# Side-chain requirements for a minibinder against HPr

A binder for this site on the phosphocarrier protein HPr from Bacillota faced a mixed chemical problem. Methionines and small aliphatic residues lay beside a histidine, an arginine and exposed backbone, so covering the nonpolar surface also meant accommodating polar groups that would otherwise interact with water.

Target sequence: MVETKGVIKIPIGLHARPAVIFIQKASEFTSNIKLIKDEFEVDGKSIMGVMSLALGHGEEVTIRAEGEDEQEAVETLIKLLEELA

Starting binder, 63 residues: SSAENYREFLKALSEVAKEARERLEELLEEGGADPETIDRVMDEFLDAADDIWFDFMRRNRRQ

Predicted structure:
């Protein structure tokens, strides 16, 4: 199990269009992926999950991955959040 | 209230996601849908979801 923290740099936040890009990439990994904001934990492969966190610009999020590709998943998804900015 | 705005946000998102999912499932049951039709359904969903997102952020000022 791996966890890494990132900051949302997308100016409008993780709204629908970047959220779809995020879940599509996350779904390429076999690991179980969670997004965590404060006490809220959601499925990182679910558009409803991701959007329900209402992650705005400048907010911190934790990505947790558990599985065979857990390290690559976390590294790729953190990098993706920066690239979507 | 902020809590009411958030609950309405979640409800609205859930409704448009369900509608999009049902439309895609119906198309696939009819013998599959071409990529262009699938893209249109997804674009409509994303537009609706973004409208809901922007409306929520405007009302709630959660930044």
């Amino acid at each position: 199990m791996v966890e890494t923290k990132g900051v949302i740099k997308i100016p409008i936040g993780l709204h629908a269009r970047p959220a779809v890009i995020f879940i599509q990439k996350a779904s390429e990994f076999t690991s179980n992926i969670k997004l965590i904001k404060d006490e809220f934990e959601v499925d990182g492969k679910s558009i409803m999950g991701v959007m329900s966190l209402a992650l705005g610009h400048g907010e911190e999020v934790t990505i947790r991955a558990e599985g065979e590709d857990e390290q690559e998943a976390v590294e790729t998804l953190i990098k993706l959040l920066e690239e979507l900015a | 209230s902020s809590a009411e705005n958030y609950r309405e946000f979640l409800k609205a998102l859930s409704e448009v996601a369900k509608e999009a999912r049902e439309r895609l499932e119906e198309l696939l049951e009819e013998g599959g849908a071409d990529p262009e039709t699938i893209d249109r359904v997804m674009d409509e969903f994303l537009d609706a979801a973004d409208d809901i997102w922007f409306d929520f952020m405007r009302r709630n000022r959660r930044q």

All structures and binding outcomes described here were computed, and none was measured. Helix 1 of the starting binder lay against target M48, M51 and S52, while helix 2 crossed the region from target I12 to V20 and also reached target M51. Each trial was made on the running best and compared with it.

## 1. Position 49

The first substitution was A to M at position 49 in helix 2, where the alanine touched target M51. It was computed to be neutral, and the starting design was retained. Methionine met the same target residue, so its extra length found no new partner.

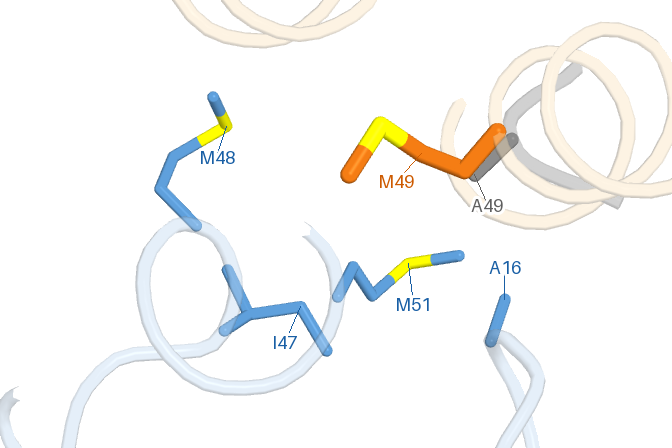
A to M at position 49, with the old side chain gray, the new one orange, and target A16, I47, M48 and M51 blue. Only one of the repeated predictions is pictured each time, with dashes for its possible hydrogen bonds; the text goes by what most predictions agree on, which may be fewer bonds.

## 2. Position 50

Binder D50, in helix 2, hydrogen-bonded to target H15 and the backbone of target A16, and formed a salt bridge with target R17. Changing D to I at position 50 was predicted to destabilize the complex severely. No reliable binding pose emerged, probably because a hydrocarbon side chain could replace none of these polar interactions.

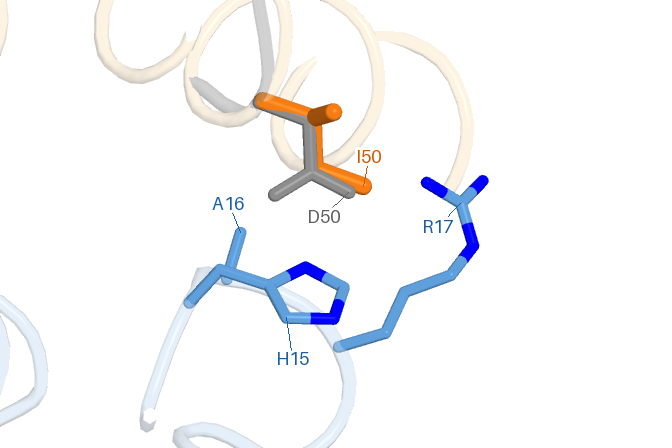
D to I at position 50, overlaid on the earlier pose, with target H15, A16 and R17.

## 3. Position 50

The same aspartate, with its bonds to target H15, A16 and R17, was next changed from D to P at position 50. This was computed to be strongly unfavorable, and the binder could not be placed with confidence. Besides removing the carboxylate, proline may have distorted the helix, since it lacks a backbone amide hydrogen.

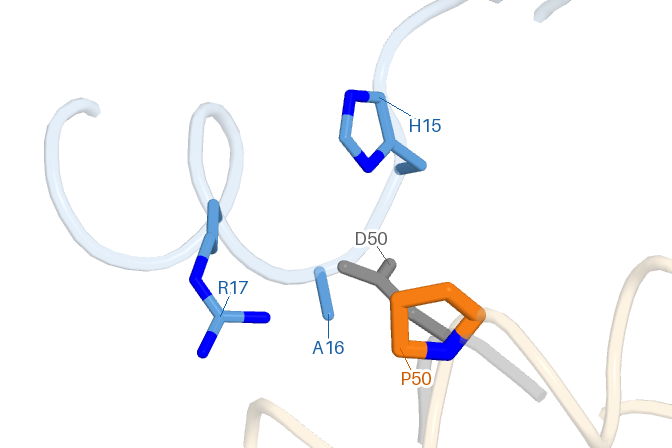
D to P at position 50, overlaid on the earlier pose, with target H15, A16 and R17.

## 4. Position 47

Substituting D to T at position 47 removed another helix 2 salt bridge to target R17. Predicted stability was about the same, and the substitution was not kept. Threonine hydrogen-bonded to that arginine, suggesting that a neutral polar group sufficed here while binder D50 supplied the charge.

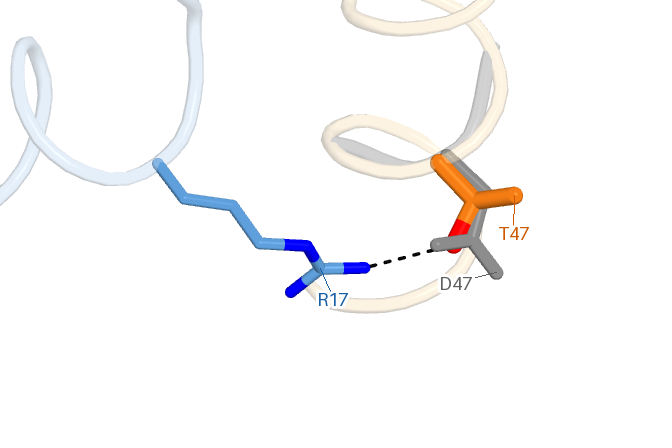
D to T at position 47, beside target R17.

## 5. Positions 49 and 53

This trial combined A to L at position 49 with W to F at position 53, both in helix 2. The alanine had touched target M51, and the tryptophan target G13, L14, H15, M51, A54 and L55. The pair was predicted to stabilize the complex and became the running best.

Leucine reached target A16 as well as M51, while phenylalanine kept the tryptophan's partners except L55. Elsewhere, binder F9 gained target S52 and A54, and binder F54 gained target H15. A smaller ring beside a larger aliphatic residue may have seated the helices better, although neither substitution could be credited alone.

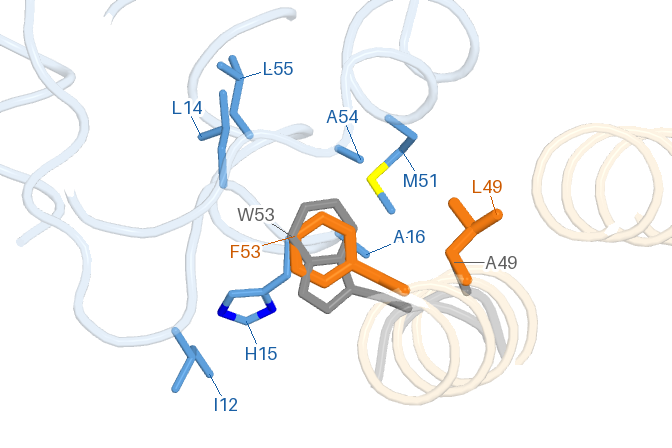
W to F at position 53 and A to L at position 49, with target I12, L14, H15, A16, M51, A54 and L55.

## 6. Positions 10 and 54

Binder L10 in helix 1 rested on target S52, and binder F54 in helix 2 on target I12 and H15. Together, L to Y at position 10 and F to W at position 54 were computed to be highly unfavorable. Tyrosine added target M48, but tryptophan held no stable contact, and binder F9 and L49 both lost target M51. The added bulk may have displaced the surrounding packing.

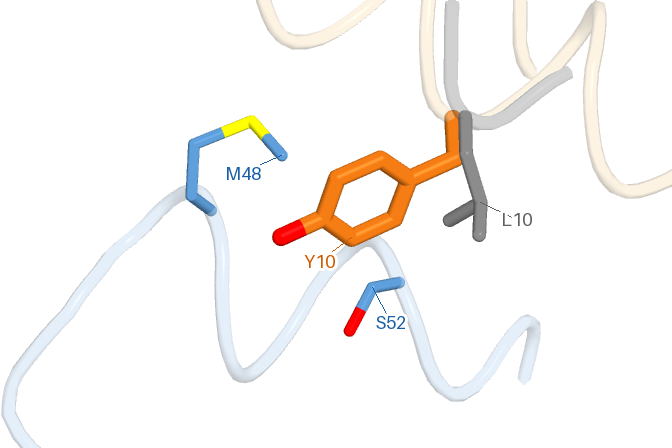
L to Y at position 10, with target M48 and S52.

## 7. Position 53

Changing F to L at position 53 removed the ring that lay against target G13, L14, H15, M51 and A54. This was predicted to destabilize the complex greatly and left the pose uncertain. Leucine preserved the nonpolar character, so the site probably also needed the breadth of an aromatic ring.

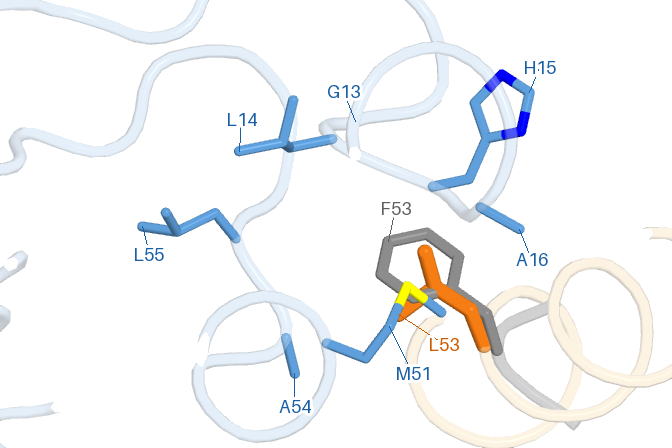
F to L at position 53, superposed on the earlier pose, with target G13, L14, H15, A16, M51, A54 and L55.

## 8. Positions 9 and 53

Here F to I at position 9, in helix 1, accompanied F to L at position 53. Both rings had touched target M51 and A54, the former also meeting target S52 and the latter the target's G13 to H15 loop. The combination was computed to be strongly unfavorable, with no dependable pose. Because the leucine alone had been damaging, the isoleucine's effect remained unknown.

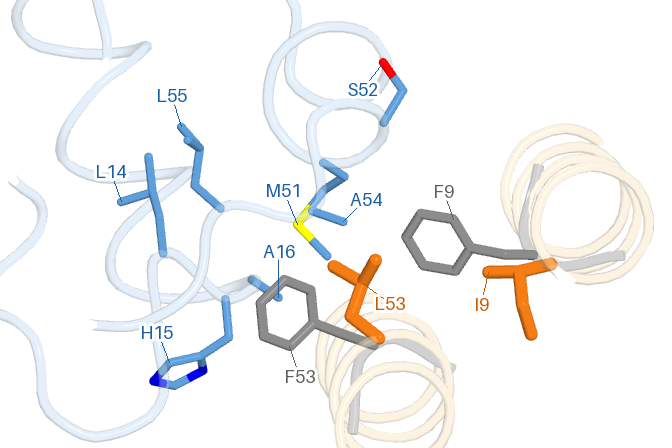
F to L at position 53 and F to I at position 9, superposed on the earlier pose, with target residues including H15, M51, S52 and A54.

## 9. Positions 13 and 47

Substituting L to V at position 13 shortened a helix 1 residue lying on target M48 and M51, while D to Q at position 47 neutralized a partner of target R17. The pair was predicted to destabilize the complex severely, and no trustworthy arrangement was found. Since position 47 had tolerated neutral threonine, valine's shorter reach and weaker helix propensity were the likelier causes.

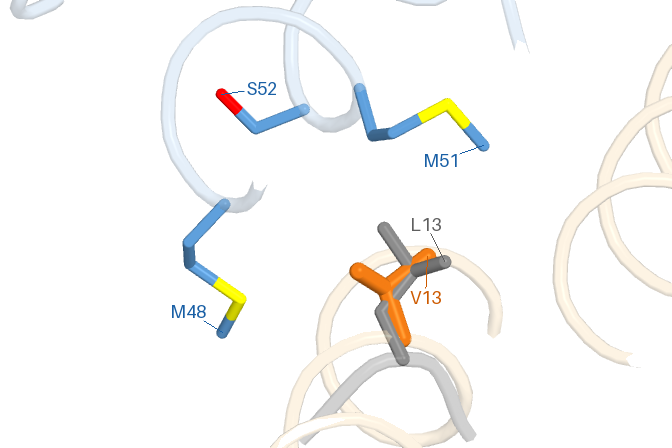
L to V at position 13, with target M48, M51 and S52.

## 10. Positions 50 and 53

This trial paired D to E at position 50 with F to Y at position 53. The aspartate had engaged target H15, A16 and R17, and the ring target G13 to H15, M51 and A54. The result was computed to be highly unfavorable.

Glutamate kept the bonds to target H15 and R17 but lost the one to the A16 backbone, and binder L46 also lost target A16. Tyrosine added hydrogen bonds to the backbone of target I12 and L55. The longer acid may have fitted poorly, or burying the hydroxyl may have cost more than its bonds returned.

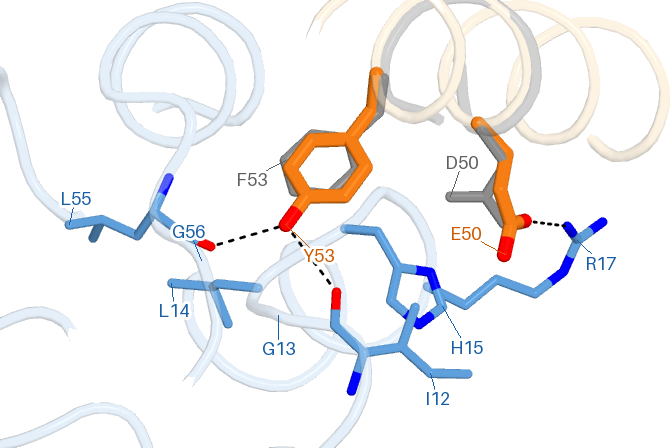
F to Y at position 53 and D to E at position 50, with target I12, G13, L14, H15, R17, L55 and G56.

## 11. Position 46

Binder L46, in helix 2, packed against target A16, R17 and V20. Changing L to D at position 46 was predicted to destabilize the complex greatly, leaving no well-defined pose. Despite the nearby arginine, a carboxylate probably suited this largely nonpolar patch poorly, because burial would strip it of water.

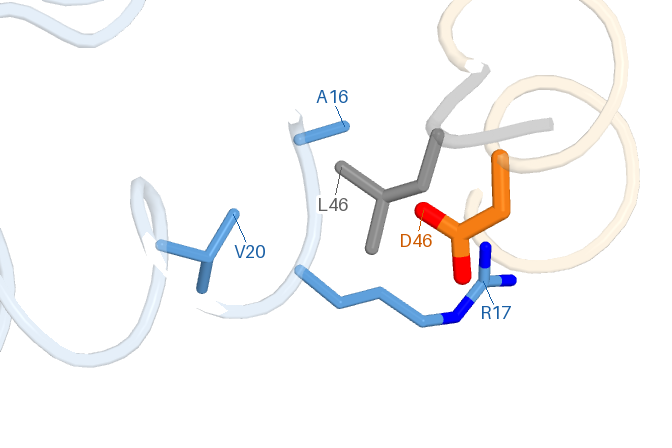
L to D at position 46, overlaid on the earlier pose, with target A16, R17 and V20.

## 12. Positions 17 and 57

The substitutions were A to N at position 17, where helix 1 touched target M48, and M to L at position 57, where helix 2 touched target A54. They were computed to be neutral and were not carried forward. Both new residues kept those partners, and a new salt bridge from binder D43 to target R17 brought no evident benefit.

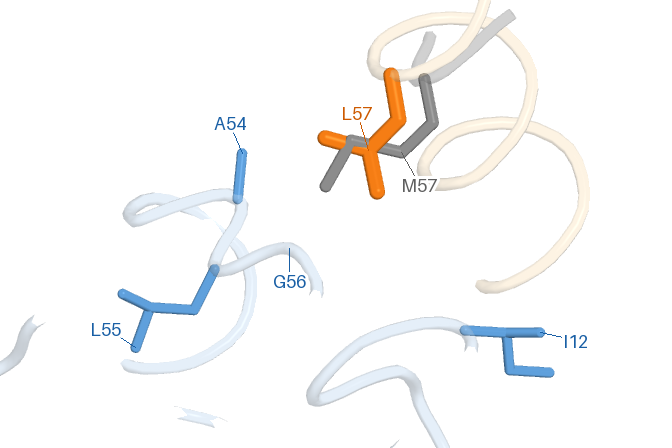
M to L at position 57, with target I12, A54, L55 and G56.

## 13. Positions 9 and 49

Binder F9 covered target M51, S52 and A54, and binder L49 touched target A16 and M51. Combining F to W at position 9 with L to M at position 49 was computed to be strongly unfavorable. The binder's placement became unreliable. Methionine had been tolerated in the starting design, which pointed to the bulky indole without isolating it.

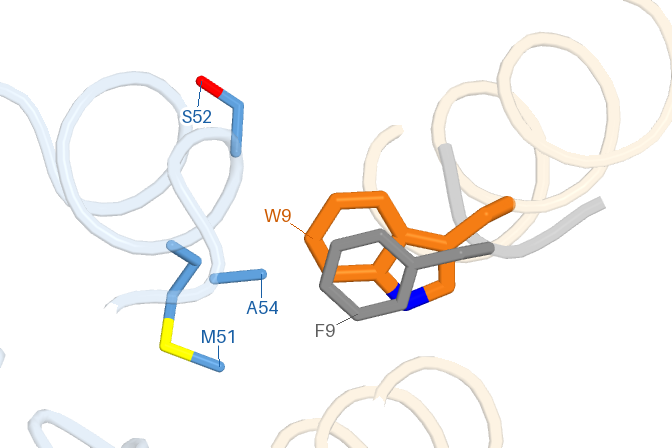
F to W at position 9, with target M51, S52 and A54.

## 14. Positions 14 and 54

This trial joined S to M at position 14, where helix 1 only grazed target M48, with F to M at position 54, which contacted target I12 and H15. Predicted stability hardly moved, and the running best stood. Binder M14 remained marginal, binder M54 kept only target I12, and binder F53 gained that isoleucine, perhaps compensating for the lost ring.

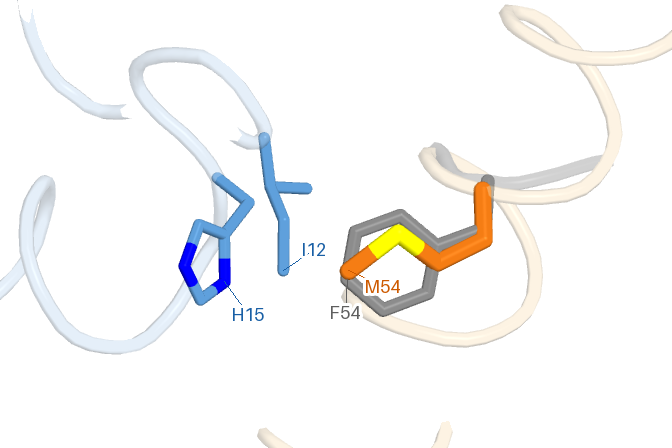
F to M at position 54, with target I12 and H15.

## 15. Position 53

Substituting F to K at position 53 put a flexible, charged chain where the ring had met target G13 to H15, M51 and A54. It was predicted to destabilize the complex severely, and no credible pose remained. Lysine presumably lost the ring's packing while bringing a charge into mostly nonpolar surroundings.

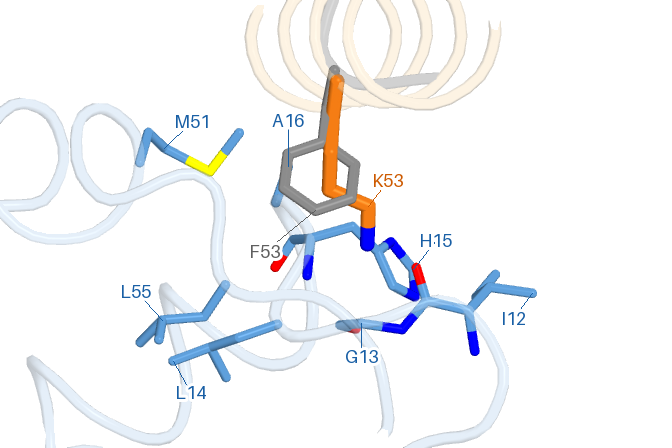
F to K at position 53, superposed on the earlier pose, with target I12 to A16, M51 and L55.

## 16. Positions 6 and 54

Binder Y6, in helix 1, hydrogen-bonded to the backbone of target S52, while binder F54 lay on target I12 and H15. Changing Y to T at position 6 and F to H at position 54 was computed to be highly unfavorable. The binding geometry was unresolved. Threonine may have been too short to reach the backbone, or histidine too polar for the isoleucine.

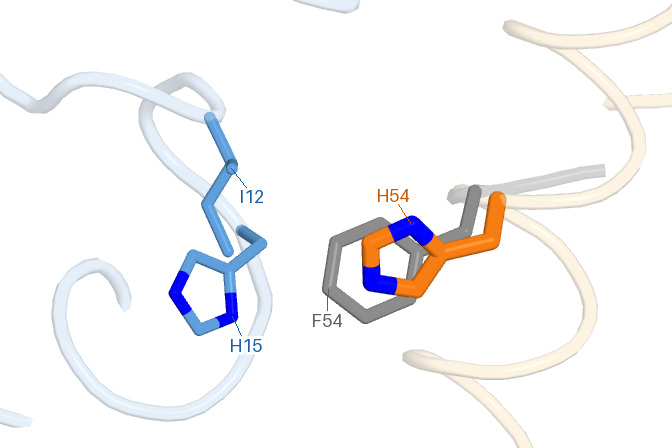
F to H at position 54, overlaid on the earlier pose, with target I12 and H15.

## 17. Positions 57 and 62

Here M to L at position 57, beside target A54, was paired with R to A at position 62, a helix 2 site with no persistent target contact. The pair was computed to be neutral and was not adopted. Leucine kept target A54 and alanine stayed unengaged. The salt bridge from binder D43 to target R17 reappeared, again without apparent gain.

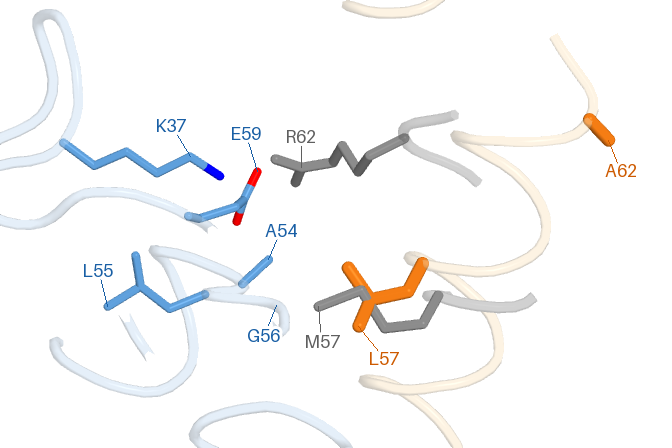
M to L at position 57 and R to A at position 62, with target K37, A54, L55, G56 and E59.

## 18. Position 60

Binder N60, near the end of helix 2, made no lasting contact with the target. Changing N to R at position 60 was predicted to stabilize the complex, and this variant became the running best. Arginine formed a salt bridge with target E59 and a hydrogen bond to the backbone of target A54. These apparently outweighed repulsion from nearby target K37.

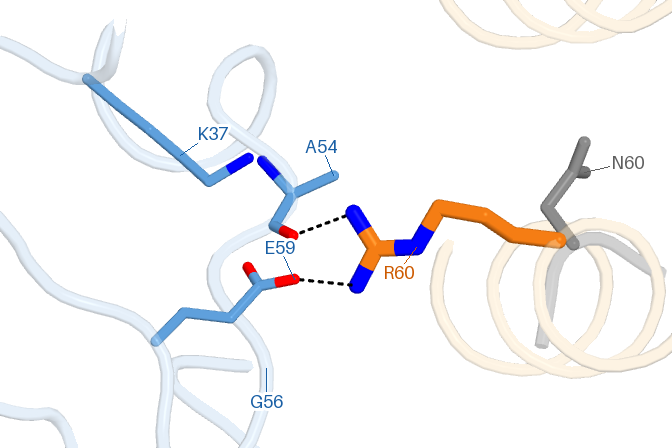
N to R at position 60, with target K37, A54, G56 and E59.

## 19. Positions 9 and 56

Hydroxyls were added by F to Y at position 9, which touched target M51, S52 and A54, and F to Y at position 56, which touched target A54 from helix 2. Predicted stability was essentially unchanged, and neither was kept. Both rings retained their partners, and binder Y9 hydrogen-bonded to the backbone of target M51. Desolvation, or binder L13 losing contact with target S52, may have offset that bond.

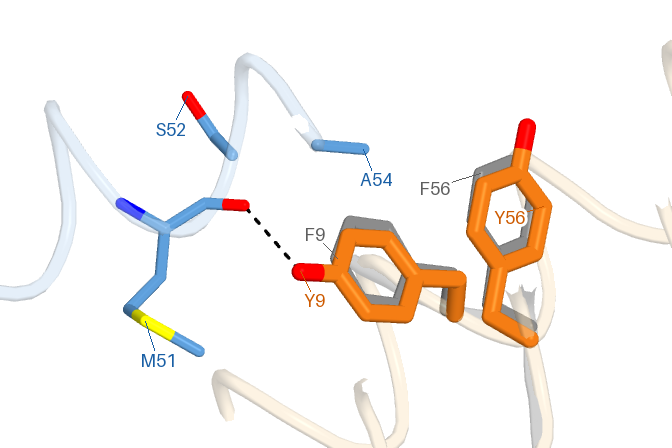
F to Y at positions 9 and 56, with target M51, S52 and A54.

## The resulting design and the preferences of the site

The best design overall came from trial 18: SSAENYREFLKALSEVAKEARERLEELLEEGGADPETIDRVMDEFLDALDDIFFDFMRRRRRQ

It carried A to L at position 49, W to F at position 53 and N to R at position 60. Together these were predicted to stabilize the complex greatly relative to the start, and the interface was modelled with confidence.

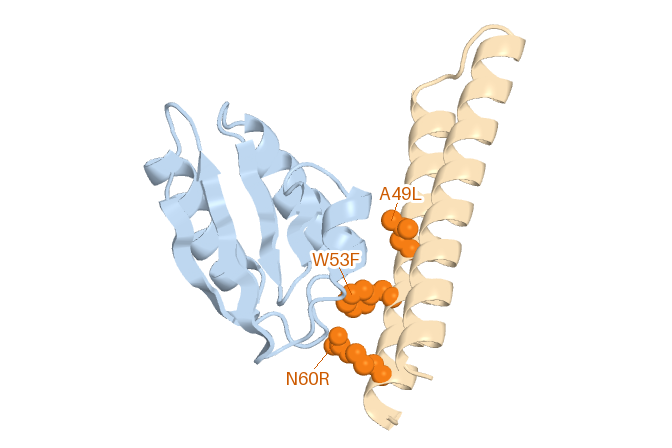
The whole final complex, with the target pale blue, the binder pale orange and side chains that differ from the start as orange spheres.

The predictions favored a precisely placed acid surrounded by closely fitting nonpolar residues. Binder position 50 called for aspartate against target H15, A16 and R17, and position 53 for an aromatic ring, with phenylalanine beside leucine at 49 the best pairing tried. Binder L46 covered target A16 and V20, and binder R60 extended the interface to target E59. On helix 1, the predictions supported keeping Y6, L10, L13 and phenylalanine or tyrosine at 9 along target M48, M51 and S52, although that evidence came only from paired substitutions. Binder positions 14, 17, 47, 56 and 57 each tolerated a change, and 54 accepted methionine.

The predictions argued against removing the acid at binder position 50, losing the ring at 53 or placing an acid at 46. Less certainly, they disfavored tryptophan at 9, extra bulk at 10 and 54, a shorter residue at 13, and glutamate at 50 together with tyrosine at 53.